# A nanobody against a bacterial PepSY domain-containing protein

A lysine in a loop stands out at this site on a bacterial PepSY domain-containing protein. Its long hydrocarbon stem offers a packing surface, its charged tip can donate hydrogen bonds, and the starting nanobody meets it with two of its three binding loops (CDRs).

Target sequence: MKHLLLIGALLLSFSSFAGPGGGHSHGHGHSHSKKSISKEKTSEIGRYHVERLIKAGKIDASWKSSTLDKSEKKKFGKKTEWVVTFDNEKGVKGKKLYIFLKLSGEFVAANFTGK

Starting nanobody: QVQLVESGGGSVQAGGSLRLSCAASGNTGDLYQMGWFRQAPGKEREGVAALTLFTGKTYYADSVKGRFTVSLDNAKNTVYLQMNSLKPEDTALYYCAAAEDIADDPANGKSKYGYWGQGTQVTVSA

This is the structural model for those sequences.
């Protein structure tokens, strides 16, 4: 039985605090903190997982040229997750790939349906 | 929606073999992986074996490696579990499950399996 998908209206009160002088991303935001990572960080993590899934042979290589569509928080029952969406006009299983992350950034799953 | 129907369960002596089948029907085009799970009375459901429909890659729980083999017949939309060298501790209700999700370890219960069969009983006597 699939969980009821609830779209949270929590638009980011994102603090884009990209450090002004940071020519490098030392503060990775990959800590195991229970705090939600920034929307901007989800894009980086999502891209990492797209490339990881290609290398693992789990999605086809055409996804390397995919582009970010959006990142948004969604509720799945009592849990809230980040859903990072990528577009790929060459996608065999579908034109969109959805990467699900815990609020911490930990990978949960990916699929081609968003559900 | 997808329907899964298991068959092939039964009673067998330790050391014997059984072959389970899971026929998938309905809108199966979005499925990414299928797996076998089992649950003994009073225990939590645990993953047994899985395969990725897209690539054919297989995954096994440590307790069944070398004894169980999962395979796919694409023409029949059917996944099999060949169980050899059965032990009394393999006694359980065996479930077929299917997912649209891509997971890192589909045989160990970390995947979200959205479709489940009703189960088929396997009983292994000493």
């Amino acid at each position: 039985m699939k969980h009821l998908l609830l779209i949270g209206a929590l638009l980011l009160s994102f603090s884009s605090f990209a450090g002004p002088g940071g020519g490098h991303s030392h503060g990775h935001g990959h800590s195991h903190s229970k705090k939600s990572i920034s929307k901007e960080k989800t894009s980086e993590i999502g891209r990492y997982h797209v490339e990881r899934l290609i290398k693992a042979g789990k999605i086809d290589a055409s996804w390397k040229s995919s582009t970010l569509d959006k990142s948004e928080k969604k509720k799945f029952g009592k849990k809230t997750e980040w859903v990072v969406t990528f577009d790929n006009e060459k996608g065999v299983k579908g034109k969109k790939l959805y990467i699900f992350l815990k609020l911490s950034g930990e990978f949960v799953a990916a699929n081609f349906t968003g559900k | 929606q997808v329907q899964l129907v298991e068959s092939g369960g039964g009673s067998v002596q330790a050391g014997g073999s059984l072959r389970l089948s899971c026929a998938a029907s309905g809108n199966t085009g979005d499925l990414y992986q299928m797996g076998w799970f089992r649950q003994a009375p009073g225990k939590e459901r645990e993953g047994v074996a899985a395969l990725t429909l897209f690539t054919g890659k297989t995954y096994y729980a440590d307790s069944v490696k070398g004894r169980f083999t999962v395979s796919l017949d694409n023409a029949k939309n059917t996944v099999y579990l060949q169980m050899n060298s059965l032990k009394p501790e393999d006694t359980a209700l065996y479930y077929c499950a299917a997912a649209e999700d891509i997971a890192d370890d589909p045989a160990n219960g970390k995947s979200k399996y959205g479709y489940w069969g009703q189960g088929t009983q396997v009983t292994v006597s000493a």

Numbering runs sequentially along each chain and follows no antibody scheme. All structures and binding effects described here come from computational prediction, not from experiments.

The lysine is target Lys58, initially contacted by the binder's Tyr32 in CDR1 and Ile102, Ala103 and Asp104 in CDR3. CDR3 also lies along the target strand from Phe107 to Asn111. Each design mutates the current lead, meaning the best design so far, and is compared with it.

## M34V

What happens when CDR1's Met34 becomes a shorter, branched valine?

Predicted binding is essentially unchanged, so the starting nanobody remains the current lead. The pose shifts, but neither residue makes steady contact with the target.

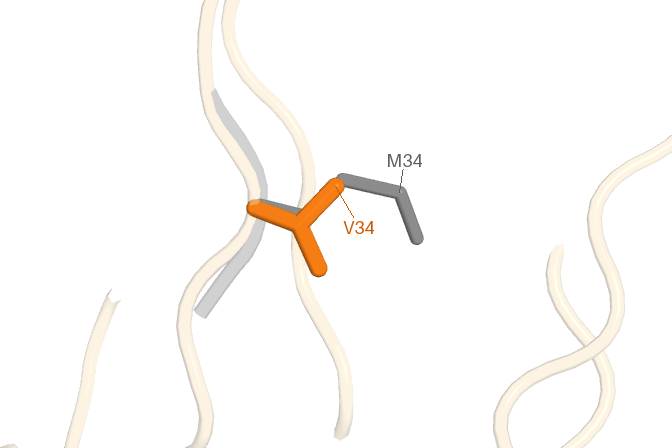
M34V, with the old binder overlaid on the new pose; close-ups show old side chains in gray, new ones in orange and target residues in blue, though none is near enough here. Each close-up shows one of several predicted models, with close polar atoms joined by dashes; the text follows the consensus of the predictions, so the two can differ.

## K112Y+G114D+Y115F

How do three mutations at the end of CDR3 affect the complex?

Predicted binding stays about the same, and none is kept. Binder Tyr112 only grazes target Val108, as the lysine did. The new Asp114 brushes target Gly23 and His24, and position 115 still has no steady partner. The binder shifts and its Asp101 leaves target Ala109, but the mutated positions appear peripheral.

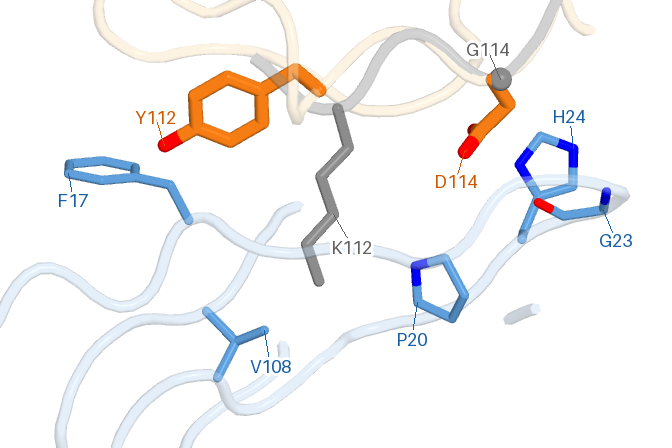
K112Y+G114D near target Phe17, Pro20, Gly23, His24 and Val108, with the old binder overlaid on the new pose.

## I102L

What does exchanging CDR3's Ile102 for its isomer leucine do?

It is predicted to impair binding and is dropped. Isoleucine rests against target Lys58, Ala110 and Phe112, and its backbone hydrogen-bonds to that of Ala110. The leucine design cannot be placed reliably. Since both residues are hydrophobic, shape probably matters: isoleucine branches closer to the backbone and favors strand-like geometry.

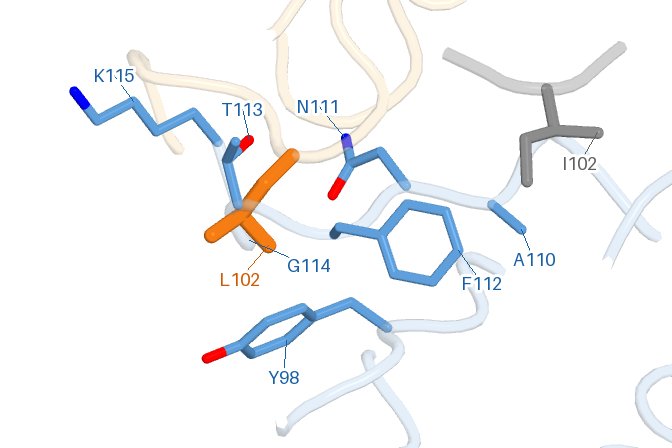
I102L overlaid on the earlier pose, near target Ala110, Asn111 and Phe112.

## D104W

How does tryptophan fare in place of CDR3's Asp104?

It is inferior by the score, so aspartate stays. Asp104 forms a salt bridge with target Arg52, lies against target Phe107 and hydrogen-bonds through its backbone to target Lys58. No dependable pose emerges with tryptophan, which is much larger and lacks the charge to pair with arginine.

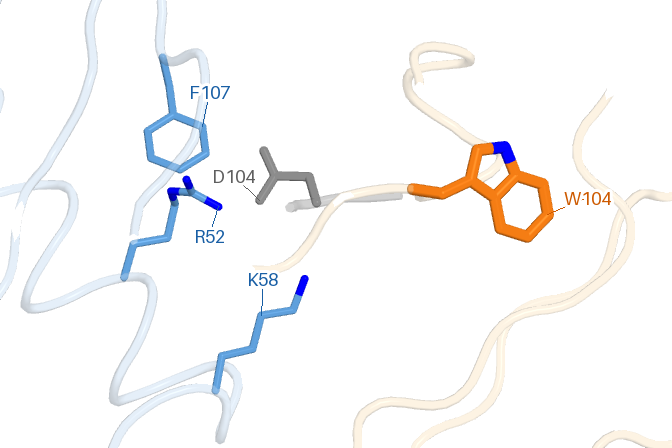
D104W overlaid on the earlier pose, with target Arg52, Lys58 and Phe107.

## D101P

What follows when CDR3's Asp101 becomes proline?

Predicted binding is reduced, and the mutation is discarded. Aspartate hydrogen-bonds to target Asn111 and touches target Ala109, whereas the proline design's placement is uncertain. Proline's side chain cannot make that bond, and its ring may also constrain the loop awkwardly beside the target strand.

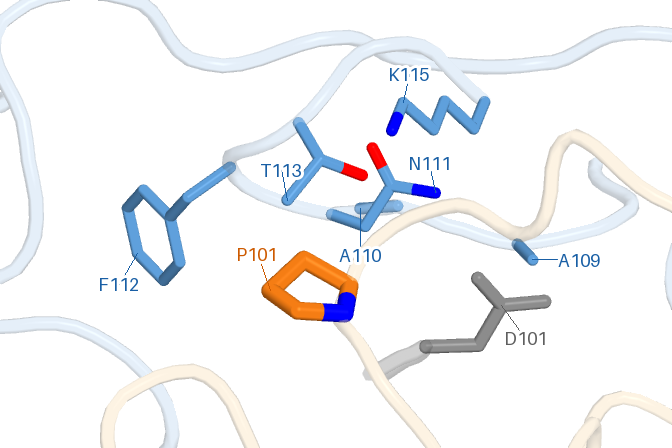
D101P overlaid on the earlier pose, near target Ala109, Ala110 and Asn111.

## Y32D+E100T+I102Y

What comes of changing CDR1's Tyr32 together with CDR3's Glu100 and Ile102?

The combination is predicted to destabilize the complex and is set aside. Tyr32 and Ile102 both press on target Lys58, while Glu100 forms a salt bridge with target Lys2 and a hydrogen bond with target Thr113. All these contacts are put at risk, but with three mutations and no trustworthy pose, the cause cannot be isolated.

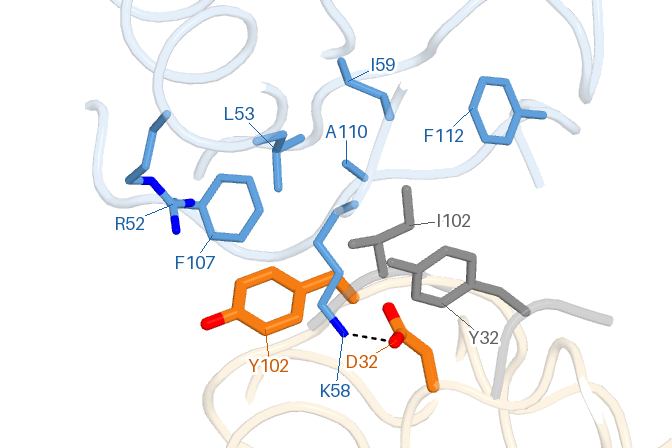
Y32D+I102Y, with target residues including Leu53, Lys58, Ala110 and Phe112.

## T52I

What if CDR2's Thr52 becomes the more hydrophobic isoleucine?

Predicted binding is greatly improved, and this design becomes the current lead. Threonine has no steady target contact, whereas isoleucine packs against target Lys58, plausibly along its hydrocarbon stem. As the pose adjusts, binder Ile102 reaches target Leu53 and binder Lys112 hydrogen-bonds to the backbone of target Val108, although binder Asp101 leaves target Ala109. The benefit may therefore extend beyond the mutated residue.

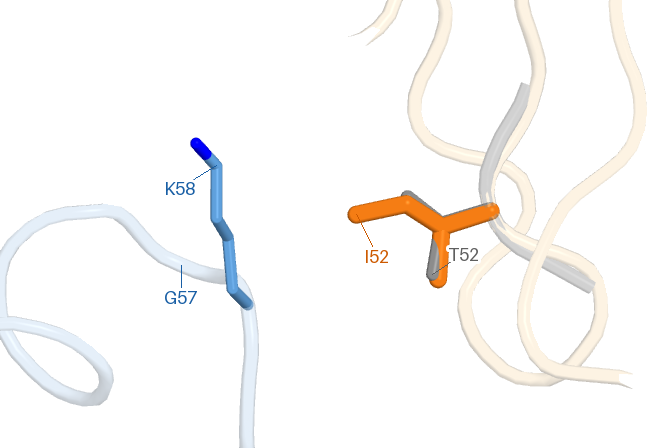
T52I beside target Gly57 and Lys58, with the old binder overlaid on the new pose.

## D101N+A103Y+D105S

How does CDR3 respond to two fewer negative charges and an added aromatic ring?

The design is far inferior by the score and is not kept. In the current lead, Asp101 hydrogen-bonds to target Asn111, the Ala103 backbone bonds to target Lys58, and Asp105 skims that same lysine. The mutant has no reliable pose, so contacts cannot show which mutation is responsible.

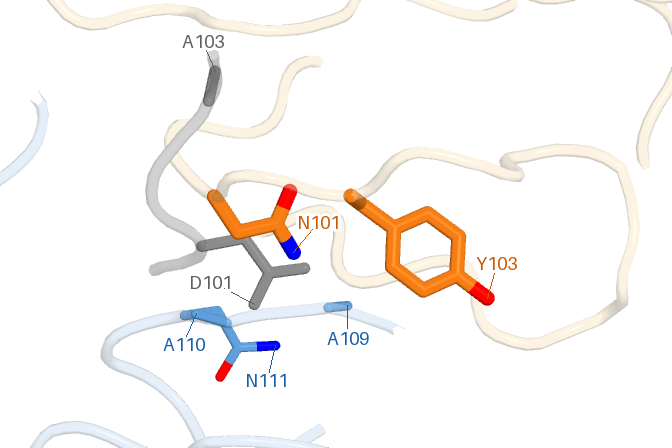
D101N+A103Y with target Ala109, Ala110 and Asn111.

## Y32F+A103Y

What happens when that CDR3 tyrosine is paired with phenylalanine at CDR1 position 32?

The pair is predicted to impair binding severely, and the current lead stands. Binder Tyr32 lies against target Lys58 and Phe112 and hydrogen-bonds to the Lys58 backbone. Losing its hydroxyl, adding bulk at position 103, or both may disturb this arrangement, but the new placement is too uncertain to tell.

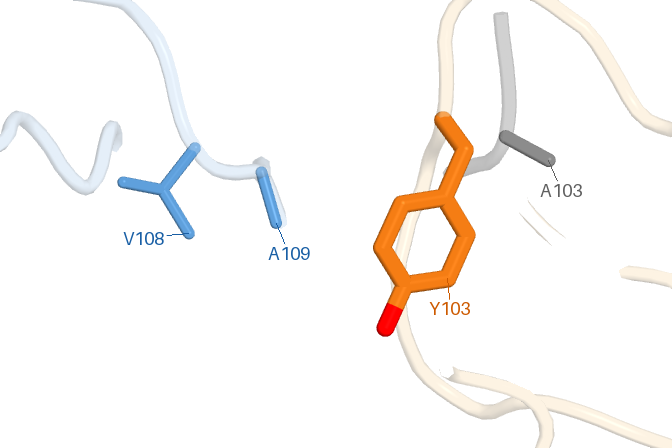
A103Y with target Val108 and Ala109.

## D30G+K57V

What is the effect of replacing two charged residues, CDR1's Asp30 and CDR2's Lys57?

Predicted binding is reduced, so both stay. Asp30 contacts target Thr113 and forms a salt bridge with target Lys115, while glycine only grazes target Lys93 and Thr113. Valine loses the hydrogen bond from Lys57 to the backbone of target Ala56. The binder also moves, taking its Ile52 off target Lys58. Any of these losses could contribute.

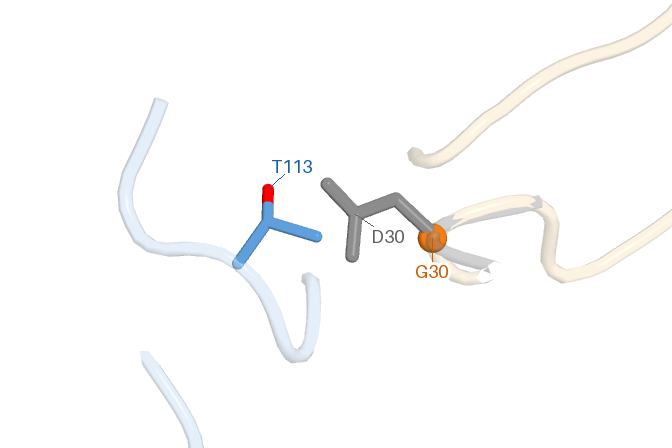
D30G beside target Thr113, with the old binder overlaid on the new pose.

## D101N

What does asparagine at CDR3 position 101 do on its own?

It is predicted to destabilize the complex and is not adopted. Asparagine preserves the hydrogen bond to target Asn111 and, in a shifted pose, adds packing against target Ala109. These contacts do not explain the decline.

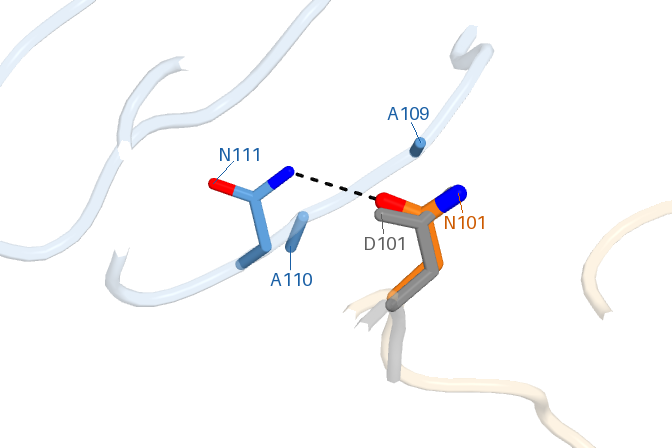
D101N with target Ala109, Ala110 and Asn111.

## F54Q+A103Y+G109D

How does a glutamine in CDR2 combine with a tyrosine and an aspartate in CDR3?

The trio is predicted to improve binding, and all three enter the current lead. Where binder Phe54 rests on target Val92 and Lys93, Gln54 lies against target Ile59 and Asp60, hydrogen-bonding to the Asp60 backbone and to target Trp63. An amide can both donate and accept hydrogen bonds, which may suit this patch. Binder Tyr103 keeps the backbone bond to target Lys58 and adds contact with target Ala109, while binder position 109 still has no steady partner.

The pose changes too. Binder Thr55 engages target Gly57 and Ile59, and CDR1 gives up hydrogen bonds to target Lys93 and Lys58. This rearrangement may be why A103Y is now tolerated, though no single mutation can take the credit.

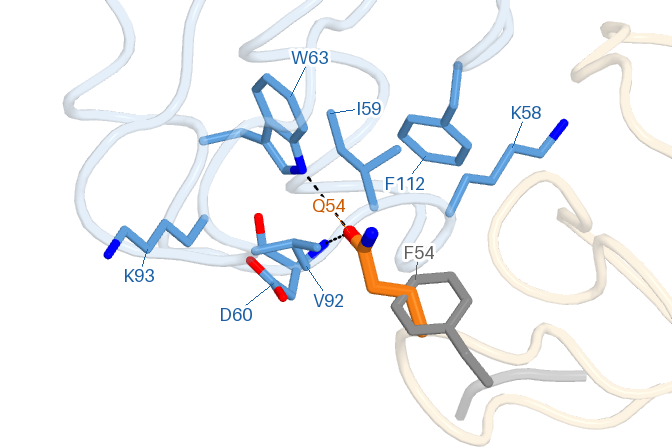
F54Q with target residues including Ile59, Asp60, Trp63, Val92 and Lys93.

## T55A+D101E+I102T

What results from trimming CDR2's Thr55 while lengthening Asp101 and making Ile102 polar in CDR3?

Predicted binding is sharply reduced, and the design is dropped. Thr55 hydrogen-bonds to the backbone of target Gly57 and nestles against that loop. Asp101 bonds to target Asn111, and Ile102 sits among target Lys58, Ala110 and Phe112. No credible pose emerges for the mutant, so weakened packing in both binder loops is only a plausible explanation.

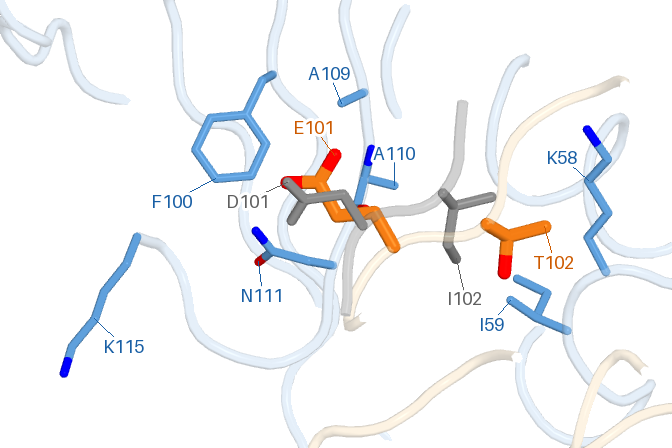
D101E+I102T overlaid on the earlier pose, near target Lys58, Ala110 and Asn111.

## E100D

What does shortening CDR3's Glu100 by one carbon do?

The result is inferior by the score, so glutamate stays. Glu100 only brushes target Ala110, Asn111 and Thr113, whereas aspartate forms a salt bridge with target Lys2. In the altered pose, CDR1 regains backbone bonds to target Lys93, and target Asp60 gains a hydrogen bond from binder Gln54 but loses contact with binder Thr55. The contacts look mostly favorable and do not account for the outcome.

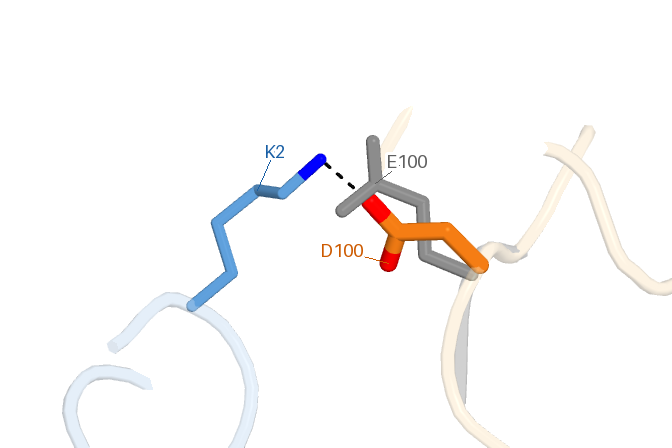
E100D beside target Lys2, with the old binder overlaid on the new pose.

## Y32F+D101N

How do phenylalanine at CDR1 position 32 and asparagine at CDR3 position 101 fare together?

They are predicted to stabilize the complex, and both are carried forward. Each preserves its predecessor's contact: Phe32 packs against target Lys58, and Asn101 hydrogen-bonds to target Asn111. Elsewhere, binder Gln54 reaches target Phe112 and binder Ile102 reaches target Leu53, while binder Thr55 leaves target Asp60.

Binder Tyr32 has already lost its hydrogen bond, so its hydroxyl may now be dispensable. D101N alone is inferior in an earlier lead, so either its effect depends on context or Y32F outweighs it.

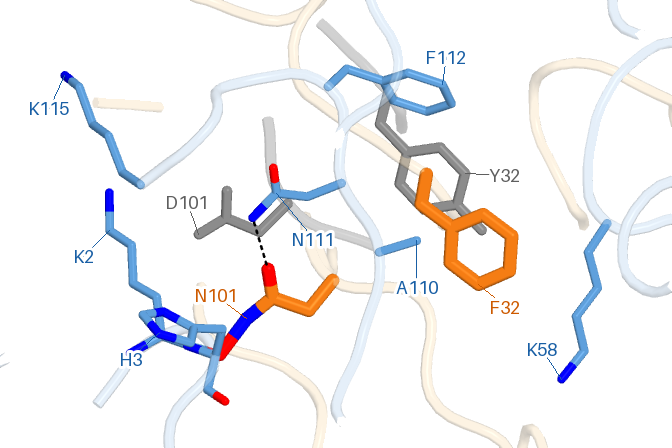
Y32F+D101N with target residues including Lys58, Ala110, Asn111 and Phe112.

## K57D+Y103L

What if CDR2's Lys57 reverses its charge and CDR3's Tyr103 becomes leucine?

The pair is predicted to destabilize the complex strongly and is discarded. Lys57 hydrogen-bonds to the backbone of target Ala56, and Tyr103 contacts target Lys58 and Ala109. An aspartate side chain cannot donate a hydrogen bond as lysine can, and leucine lacks a flat ring. Either could matter, but the mutant's pose is unresolved.

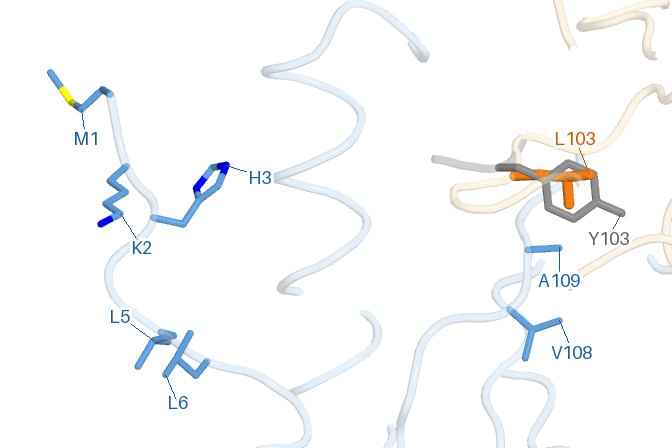
Y103L with target residues including Leu5, Leu6, Val108 and Ala109.

## D105S

What happens when CDR3's Asp105 alone becomes a small, neutral serine?

The design is superior by the score and becomes the current lead. Both residues make only glancing contact with target Lys58, so the contacts offer no explanation. An effect on the loop's own shape or charge is possible.

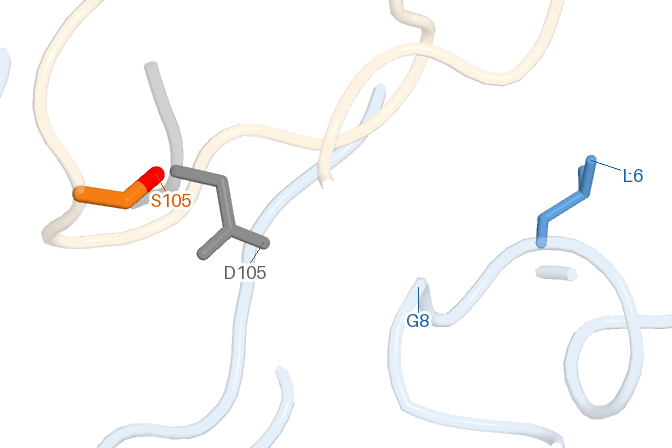
D105S with target Leu6 and Gly8.

## I52N+E100D+S105L

How does asparagine at CDR2 position 52 fare alongside aspartate and leucine in CDR3?

Predicted binding is greatly reduced, and the current lead is retained. Asn52 trades packing on target Lys58 for hydrogen bonds to the backbones of target Gly57 and Lys58. Binder positions 100 and 105 still touch the target only lightly. As the pose shifts, binder Phe32 also leaves Lys58, binder Gly29 loses its bond to target Lys95, and CDR2 rearranges around target Asp60. Lost packing around Lys58 may be the main cost, although E100D is also unfavorable alone in an earlier lead.

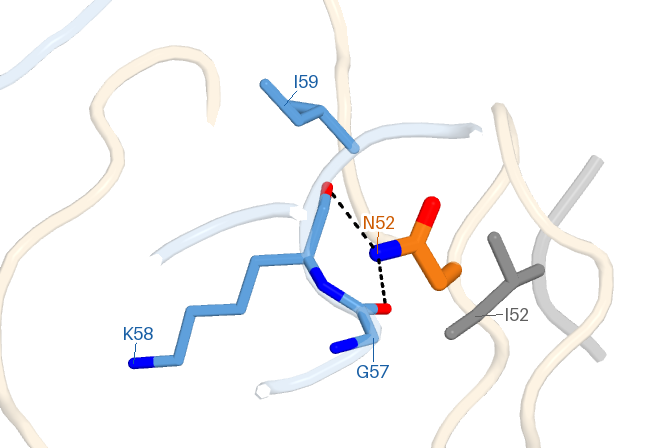
I52N with target Gly57, Lys58 and Ile59.

## Y32F+T52I+F54Q+D101N+A103Y+D105S+G109D

Which design is best overall?

It is the one completed by D105S, which carries these seven mutations and is predicted to bind far better than the starting nanobody, with a confidently modelled interface.

Final sequence: QVQLVESGGGSVQAGGSLRLSCAASGNTGDLFQMGWFRQAPGKEREGVAALILQTGKTYYADSVKGRFTVSLDNAKNTVYLQMNSLKPEDTALYYCAAAENIYDSPANDKSKYGYWGQGTQVTVSA

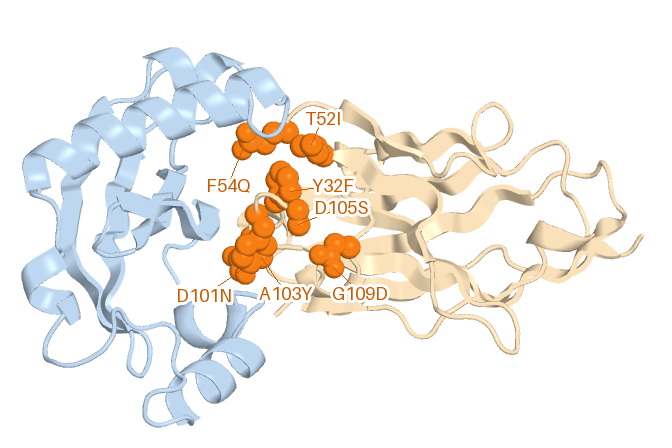
The whole final complex, with the target in pale blue, the binder in pale orange and side chains that differ from the start as orange spheres.

## What does this target want from a binder?

The predictions favor hydrophobic packing around target Lys58, supplied by an aromatic ring at binder position 32 and isoleucines at 52 and 102. T52I gives the clearest isolated gain. Along the target strand, they favor Ile102 paired backbone to backbone with target Ala110, a short hydrogen-bonding residue at 101 facing target Asn111, and Asp104 within reach of target Arg52.

In CDR2, the favored designs use polar Gln54, Thr55 and Lys57 to bond with the target backbone between Ala56 and Asp60. In CDR3, serine is preferred to aspartate at 105 and glutamate to aspartate at 100, for reasons the contacts leave open.

The predictions disfavor proline at binder position 101, leucine at 102 and tryptophan at 104. Combinations that replace binder Ile52, Thr55, Lys57 or Ile102 also fare poorly. Phe32, Asn101 and Tyr103 each appear in both inferior and superior designs, so they are favored only in the combinations that support them.